# Tuning a minibinder against the ferric uptake regulation protein

The target is the ferric uptake regulation protein from Thermodesulfobacteriota: MDLEKELEEKRALLKEKGIVLTTPRLIILEYLLEHRIHPTAEEIYQALKKRFPSLSLASIYNTLKLFTQLGIVVEFAIDKDKARYDINTNPHAHFKCLHCGQIYDLFNIPLPNYEELEGHKILMAQLYFYGICQRCLKER

The starting binder has 75 residues: GKKMTKEEAKKEIEEFLKKLPDKKGSPDYYLLQELLFDVEDGFEALENYPQKGISEDIYKELDEIIKKAKEVLSQ

Modelled complex:
């Protein structure tokens, strides 16, 4: 993984769209690139608040909304009552283990890609799987 | 209580800024300016995330921002 190249790609996208990369926005972007754990906003806040005491929960929510609108991150709803965020915007599926709660990327699954279905314009499609991960299946 | 509004919170901090003896170069001035931006962020987040749990957390954070601003002037 070339973190600096990915960071520069995301910076260039933001600059192209006329978006200022403020210090909070940069901190959050770097966190997402370094830690590909599909975090919630609250998880980002807990991870960063001690290092960056001026970073507010509100600014994290606002930054994630902005990044989602710009296509910098993908917001997904594999957890019913909270959103999670994926910096990898290439289309792929997600799997959640119902035993350990770990969320995995599934890159080798062909995804259907429709712009229209039965007269409905499709703006977004996401594919989730729920089950028992390989690690939990081996557990005694 | 009554939940604070954006206008009330901004007005309170802006009044604090007027009370500083030297507005440029002062650490207190920059702290109050930062808190004013944090108020704007808080109300933007409330608009974007009206969900009960999230909004309650954001209002709690906004209360702490006003408390910090008051502490700047009590020095």
């Amino acid at each position: 993984m070339d973190l600096e190249k990915e960071l520069e790609e995301k910076r260039a996208l933001l600059k192209e769209k006329g978006i200022v990369l403020t210090t909070p926005r940069l901190i959050i972007l770097e966190y997402l690139l370094e830690h590909r754990i599909h975090p919630t906003a609250e998880e980002i806040y807990q991870a960063l608040k001690k290092r960056f005491p001026s970073l507010s929960l509100a600014s994290i929510y606002n930054t994630l909304k902005l990044f989602t609108q710009l296509g910098i991150v993908v917001e997904f709803a594999i957890d019913k009552d909270k959103a999670r965020y994926d910096i990898n915007t290439n289309p792929h599926a997600h799997f959640k283990c119902l035993h350990c709660g770990q969320i995995y990327d599934l890159f080798n699954i062909p995804l259907p890609n429709y712009e229209e279905l039965e007269g409905h314009k499709i703006l977004m499609a996401q594919l989730y799987f729920y089950g028992i991960c390989q690690r939990c299946l081996k557990e005694r | 209580g009554k939940k604070m509004t954006k206008e009330e919170a901004k007005k309170e901090i802006e009044e604090f800024l007027k009370k500083l003896p030297d507005k440029k170069g002062s650490p207190d001035y920059y702290l109050l300016q930062e808190l004013l931006f944090d108020v704007e962020d808080g109300f933007e987040a409330l608009e974007n995330y009206p969900q009960k749990g999230i909004s309650e957390d954001i209002y709690k954070e906004l209360d702490e921002i006003i408390k910090k601003a008051k502490e700047v002037l009590s020095q």

The site is a mostly helical stretch of the target. Binder Asp41, Glu44, Ala45 and Asn48, on helix 2, surround target Asn62. Binder Tyr49, in a loop, and Ile54 and Ile58, on helix 3, meet target Tyr61, while binder Glu61 lies against target Ser56, Leu57 and Ala58.

Every structure and effect on binding described here comes from computation, not experiment. Each round mutates the template, meaning the best design so far.

## Round 1: Asn48Ala

Q: Would the binder bind better or worse after Asn48Ala?

A: Worse, by prediction. Binder Asn48 hydrogen-bonds to target Asn62 and rests against Lys65. Alanine has neither the amide nor its reach, which may explain why the variant has no reliable bound position.

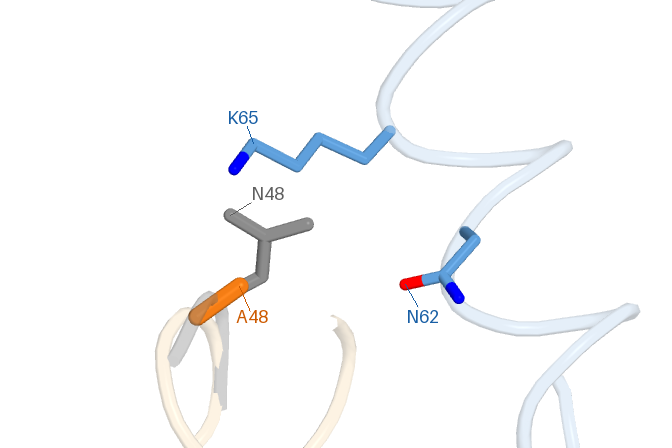
Asn48Ala beside target Asn62 and Lys65, with the old side chain gray, the new one orange and target residues blue. The close-ups each come from a single predicted structure, whose polar contacts are dashed; only those that persist from model to model count as bonds in the text.

## Round 2: Ala45Gly

Q: Does Ala45Gly help or hurt?

A: It hurts predicted binding. Binder Ala45 touches target Ala58, and its backbone hydrogen-bonds to Asn62. The variant's placement is uncertain, but glycine plausibly costs a methyl contact and loosens helix 2.

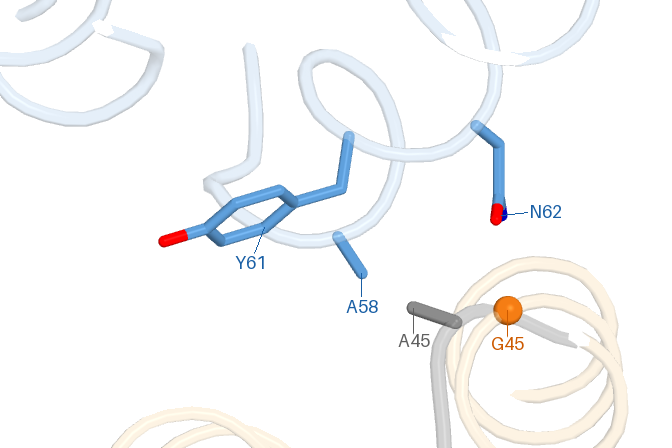
Ala45Gly, overlaid on the template's pose, near target Ala58, Tyr61 and Asn62.

## Round 3: Ala45Lys + Glu61Ser

Q: The Ala45Lys + Glu61Ser variant and the template bind about equally. True or false?

A: False; the variant is predicted to bind worse, with no dependable pose. Lysine may crowd target Ala58, while serine seems too short to replace binder Glu61's hydrogen bonds to the backbone of target Leu57 and Ala58. Either mutation could be responsible.

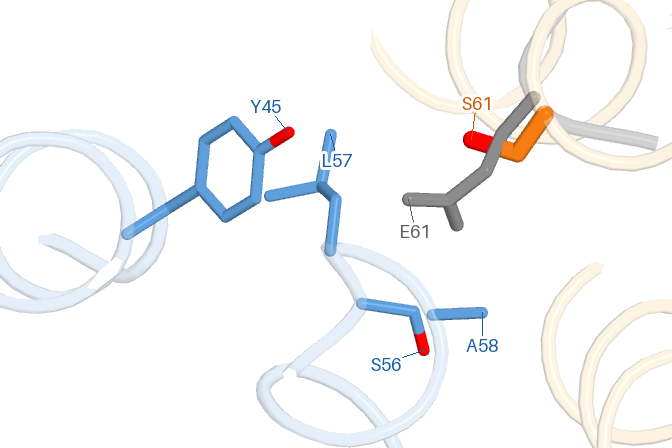
Glu61Ser, overlaid on the template's pose, near target Tyr45, Ser56, Leu57 and Ala58.

## Round 4: Glu44Gly + Asn48Glu

Q: What is the expected outcome of Glu44Gly + Asn48Glu?

A: Probably diminished binding. Both original side chains contact target Asn62. Glycine removes one, and glutamate replaces the other with a longer group that cannot donate a hydrogen bond. The resulting contacts are unresolved.

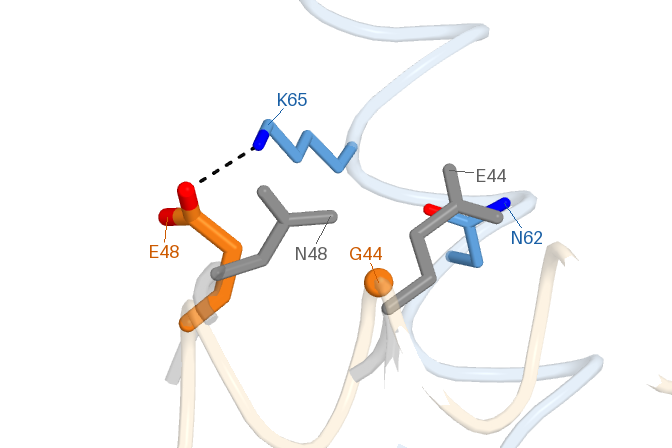
Glu44Gly + Asn48Glu beside target Asn62 and Lys65.

## Round 5: Ala45Ile + Glu61Phe

Q: Would binding be better or worse after Ala45Ile + Glu61Phe?

A: Worse, according to the model, which cannot place the variant securely. Branched isoleucine may be too bulky beside target Ala58, and phenylalanine cannot reproduce glutamate's hydrogen bonds to the target backbone.

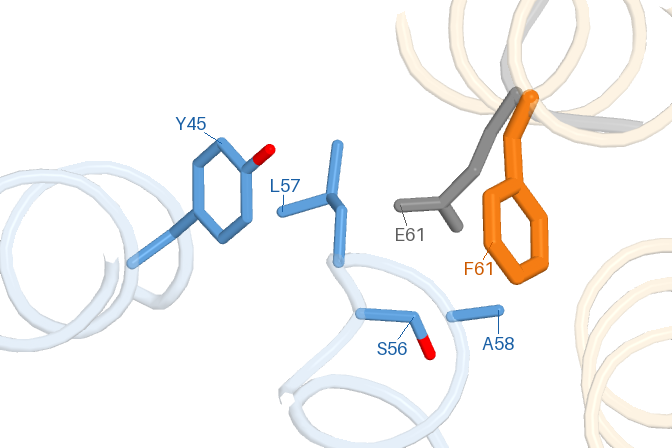
Glu61Phe, superimposed on the template's pose, near target Tyr45, Ser56, Leu57 and Ala58.

## Round 6: Ala45Ser

Q: Does Ala45Ser help or hurt?

A: It is predicted to hurt, and the bound arrangement becomes unclear. Serine adds only a hydroxyl where alanine meets target Ala58. Together with round 2, this suggests that the spot prefers a nonpolar, helix-favoring residue, and that smallness alone is insufficient.

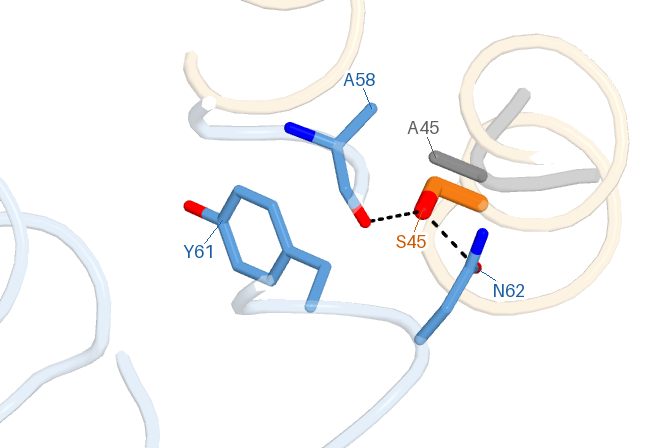
Ala45Ser beside target Ala58, Tyr61 and Asn62.

## Round 7: Ile54Leu + Glu61Tyr

Q: Ile54Leu + Glu61Tyr leaves binding about the same. True or false?

A: False; computed binding is worse, and no trustworthy pose emerges. Leucine reshapes the side chain lying against target Tyr61. Tyrosine puts a large ring where a carboxylate meets the backbone of target Leu57 and Ala58. Either could spoil the fit.

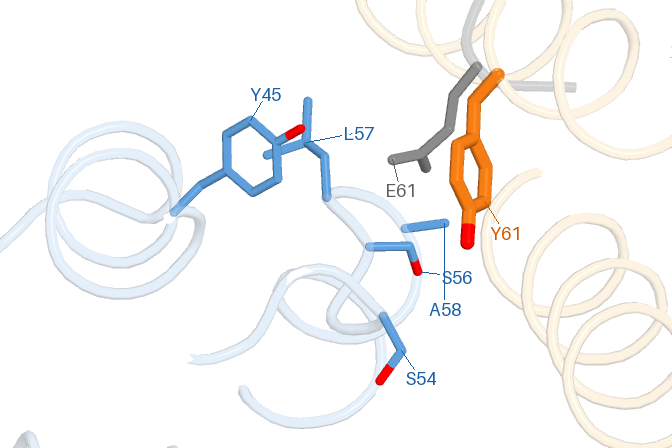
Glu61Tyr, overlaid on the template's pose, near target Tyr45, Ser54, Ser56, Leu57 and Ala58.

## Round 8: Asp57Pro + Leu73Ile

Q: What is the expected outcome of Asp57Pro + Leu73Ile?

A: Probably improved binding, so both mutations enter the template. Both lie on helix 3: binder position 57 only grazes target Leu57 before and after, and position 73 has no lasting target contact in either form.

Elsewhere, binder Asn48 loses its hydrogen bond to target Asn62, and binder Ile58 loses its packing against target Leu57. These contact changes do not explain the gain, and neither mutation can be credited alone.

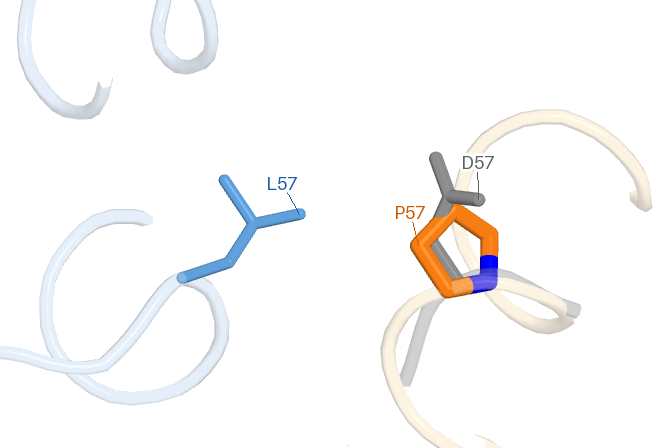
Asp57Pro beside target Leu57.

## Round 9: Asn48Asp + Ile54Leu

Q: Would the new template bind better or worse after Asn48Asp + Ile54Leu?

A: Far worse, by prediction. Binder Asn48 rests against target Lys65, so aspartate might seem to offer a salt bridge, yet no reliable pose supports one. Losing the amide, or altering binder Ile54's fit against target Tyr61, may be the cost.

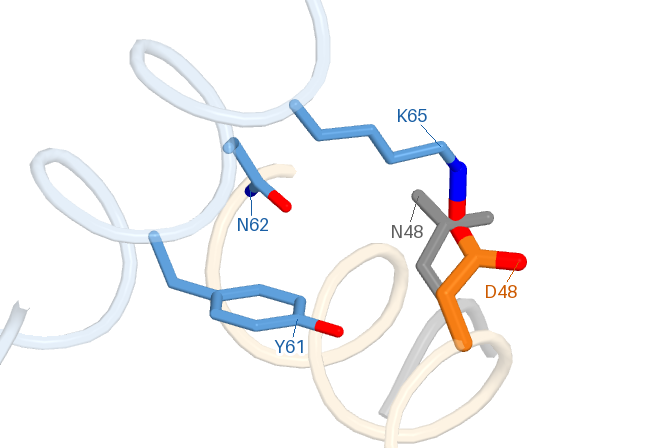
Asn48Asp beside target Tyr61, Asn62 and Lys65.

## Round 10: Ala45Met + Tyr49Phe

Q: Does Ala45Met + Tyr49Phe help or hurt?

A: It hurts modelled binding greatly. Binder Tyr49 lies against target Tyr61 and Lys65 and hydrogen-bonds to the Tyr61 backbone. Phenylalanine lacks the hydroxyl for that bond, while methionine may crowd target Ala58. The new contacts cannot be established.

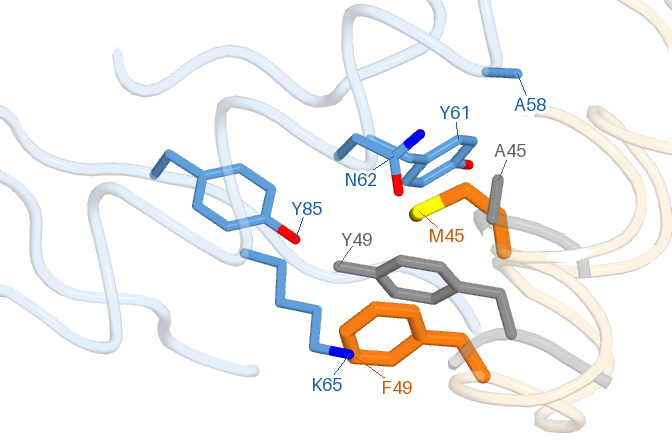
Ala45Met + Tyr49Phe near target Ala58, Tyr61, Asn62, Lys65 and Tyr85.

## Round 11: Asn48Gln + Glu61Phe

Q: The Asn48Gln + Glu61Phe variant binds about as well as the template. True or false?

A: False; it is predicted to bind far worse, and its placement is unsettled. Glutamine keeps the amide but lengthens the side chain beside target Lys65. Phenylalanine again removes the carboxylate that bonds to the target backbone, so the effect of that extra length cannot be isolated.

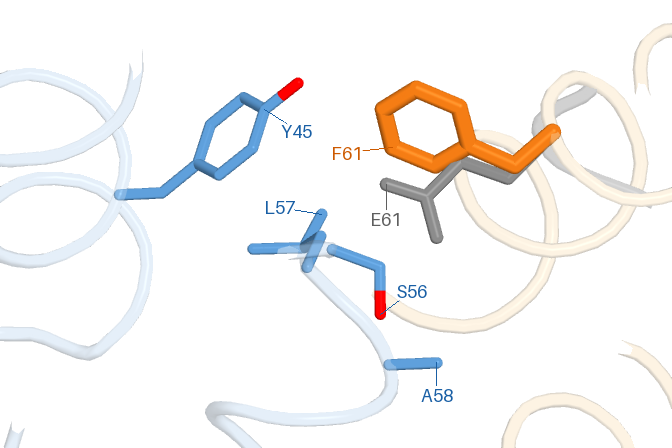
Glu61Phe, overlaid on the template's pose, near target Tyr45, Ser56, Leu57 and Ala58.

## Round 12: Ala45Gly + Pro57Ile

Q: What is the expected outcome of Ala45Gly + Pro57Ile?

A: Probably much weaker binding, without a well-defined pose. Glycine removes the methyl facing target Ala58, a change already unfavorable in round 2. Isoleucine replaces a proline that only brushes target Leu57, and its share of the loss is unknown.

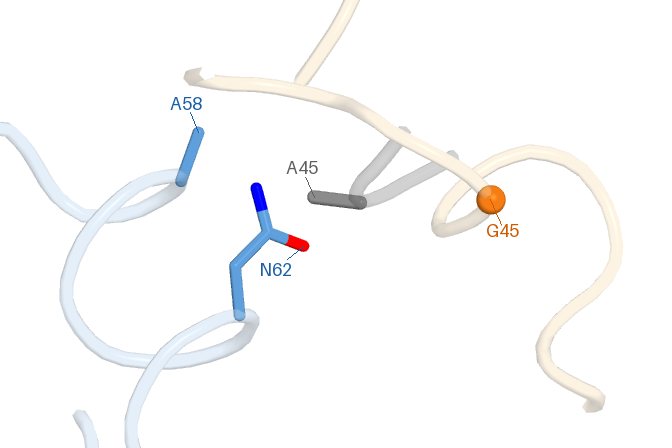
Ala45Gly, superimposed on the template's pose, near target Ala58 and Asn62.

## Round 13: Asp41Gly + Ala45Leu

Q: Would binding be better or worse after Asp41Gly + Ala45Leu?

A: Much worse, the computation suggests. In this template, binder Asp41 touches target Ser59 and hydrogen-bonds to Asn62 through both backbone and side chain. Glycine gives up that side chain, and leucine may overfill alanine's space beside target Ala58. How the variant sits is uncertain.

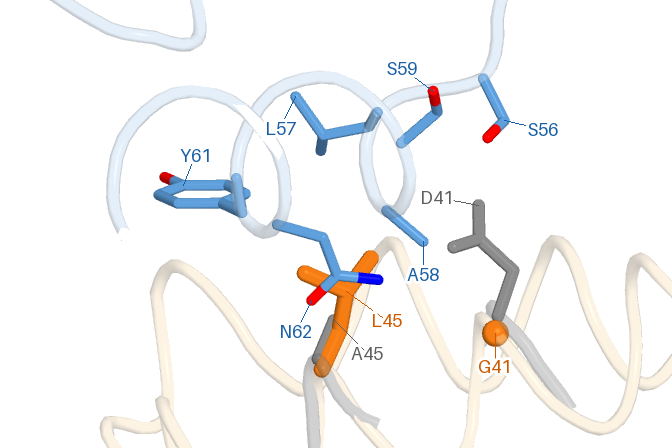
Asp41Gly + Ala45Leu, overlaid on the template's pose, near target Ala58, Ser59, Tyr61 and Asn62.

## Round 14: Asp38Asn

Q: Does Asp38Asn help or hurt?

A: It helps predicted binding greatly and joins the template. On helix 2, binder Asp38 has no persistent target contact, whereas Asn38 lightly brushes target Ser54 and Ser56. A turn away, binder Glu34 now packs against target Ser54 and hydrogen-bonds to it.

The benefit may therefore be largely indirect. Replacing a negative charge with a similarly sized neutral amide could let Glu34 settle against this target loop.

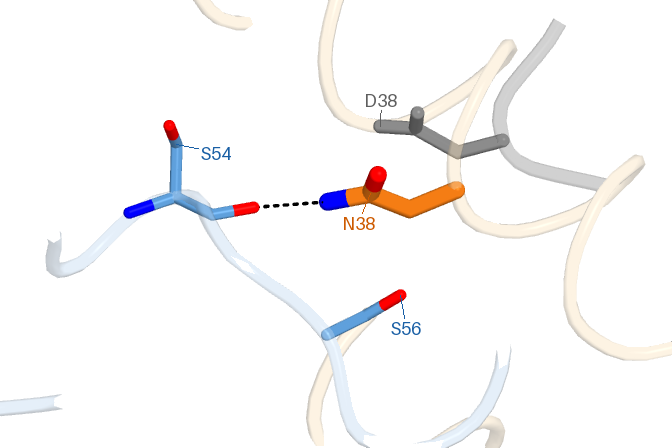
Asp38Asn beside target Ser54 and Ser56.

## Round 15: Phe37Glu + Ser55Gln

Q: Phe37Glu + Ser55Gln leaves binding about the same. True or false?

A: False; predicted binding improves, and both mutations are carried forward. Neither binder position 37, on helix 2, nor 55, on helix 3, contacts the target consistently before or after. Binder Asn48 does regain its hydrogen bond to target Asn62, perhaps through a subtle shift that cannot be assigned to either mutation.

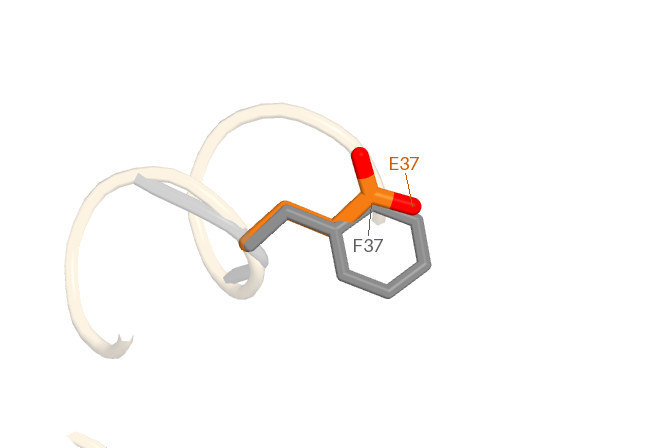
Phe37Glu, with no target residue near enough to be drawn.

## Round 16: Asn38Ser + Glu44Gln

Q: What is the expected outcome of Asn38Ser + Glu44Gln?

A: Probably greatly diminished binding. Binder Ser38 loses asparagine's light contact with target Ser54 and Ser56, while binder Gln44 still rests against target Asn62. Serine's shorter reach or the lost charge at position 44 may matter, but such modest contact changes do not account for so large a drop.

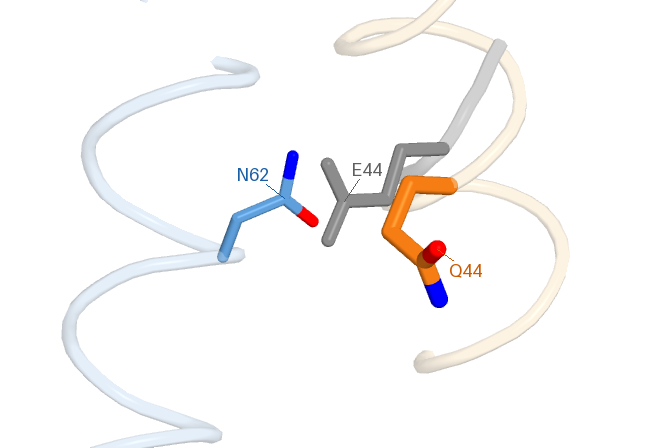
Glu44Gln beside target Asn62.

## Round 17: Asp41Glu + Glu61Phe

Q: Would binding be better or worse after Asp41Glu + Glu61Phe?

A: Far worse, by prediction, with no dependable pose. Glutamate keeps binder Asp41's charge but may be too long beside target Ser59. Phenylalanine forfeits the hydrogen bonds to the backbone of target Leu57 and Ala58. The two effects cannot be separated.

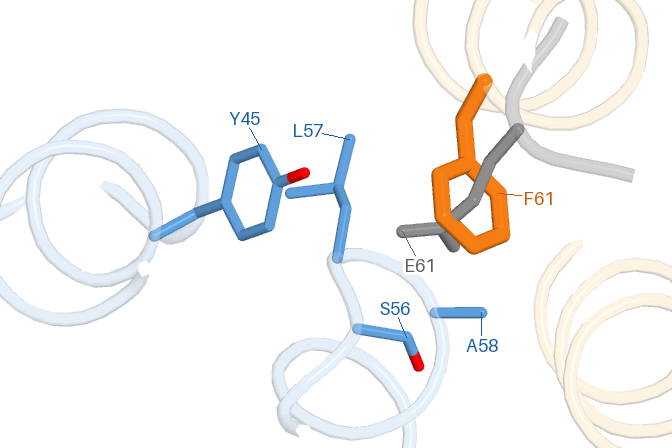
Glu61Phe near target Tyr45, Ser56, Leu57 and Ala58.

## The final design

The best design carries Phe37Glu + Asp38Asn + Ser55Gln + Asp57Pro + Leu73Ile. It is predicted to bind far better than the starting binder, and its interface is modelled with confidence.

Its sequence is: GKKMTKEEAKKEIEEFLKKLPDKKGSPDYYLLQELLENVEDGFEALENYPQKGIQEPIYKELDEIIKKAKEVISQ

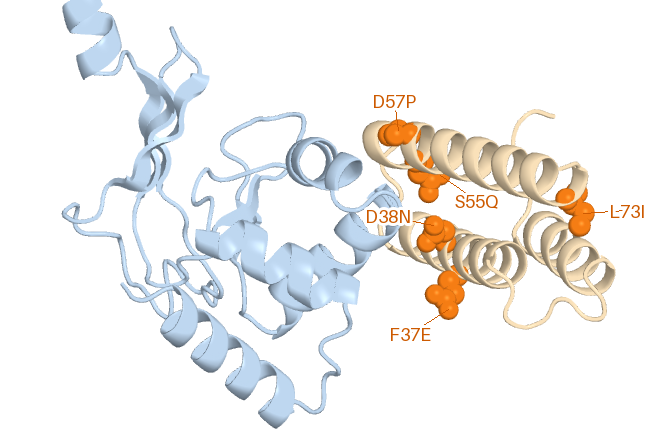
The final complex, with the target pale blue, the binder pale orange and side chains that differ from the start as orange spheres.

## What this target wants

The predictions favor keeping the original core. Around target Asn62, that means binder Asp41, Glu44, Ala45 and Asn48. Single mutations support a small nonpolar side chain at 45 and asparagine over alanine at 48; the evidence for the acids at 41 and 44 comes only from paired mutations.

Target Tyr61 is met by binder Tyr49's ring and hydroxyl and by hydrophobic Ile54 and Ile58, the last of which is never varied. The backbone of target Leu57 and Ala58 appears to suit binder Glu61's carboxylate, although positions 49, 54 and 61 also change only in pairs.

The predicted gains come from the rim and beyond, most clearly from a neutral amide at binder position 38, with Glu34 reaching target Ser54. The predictions favor avoiding glycine in helix 2's contact face, bulk or polarity at 45, a negative charge at 38, and aromatic rings at 61.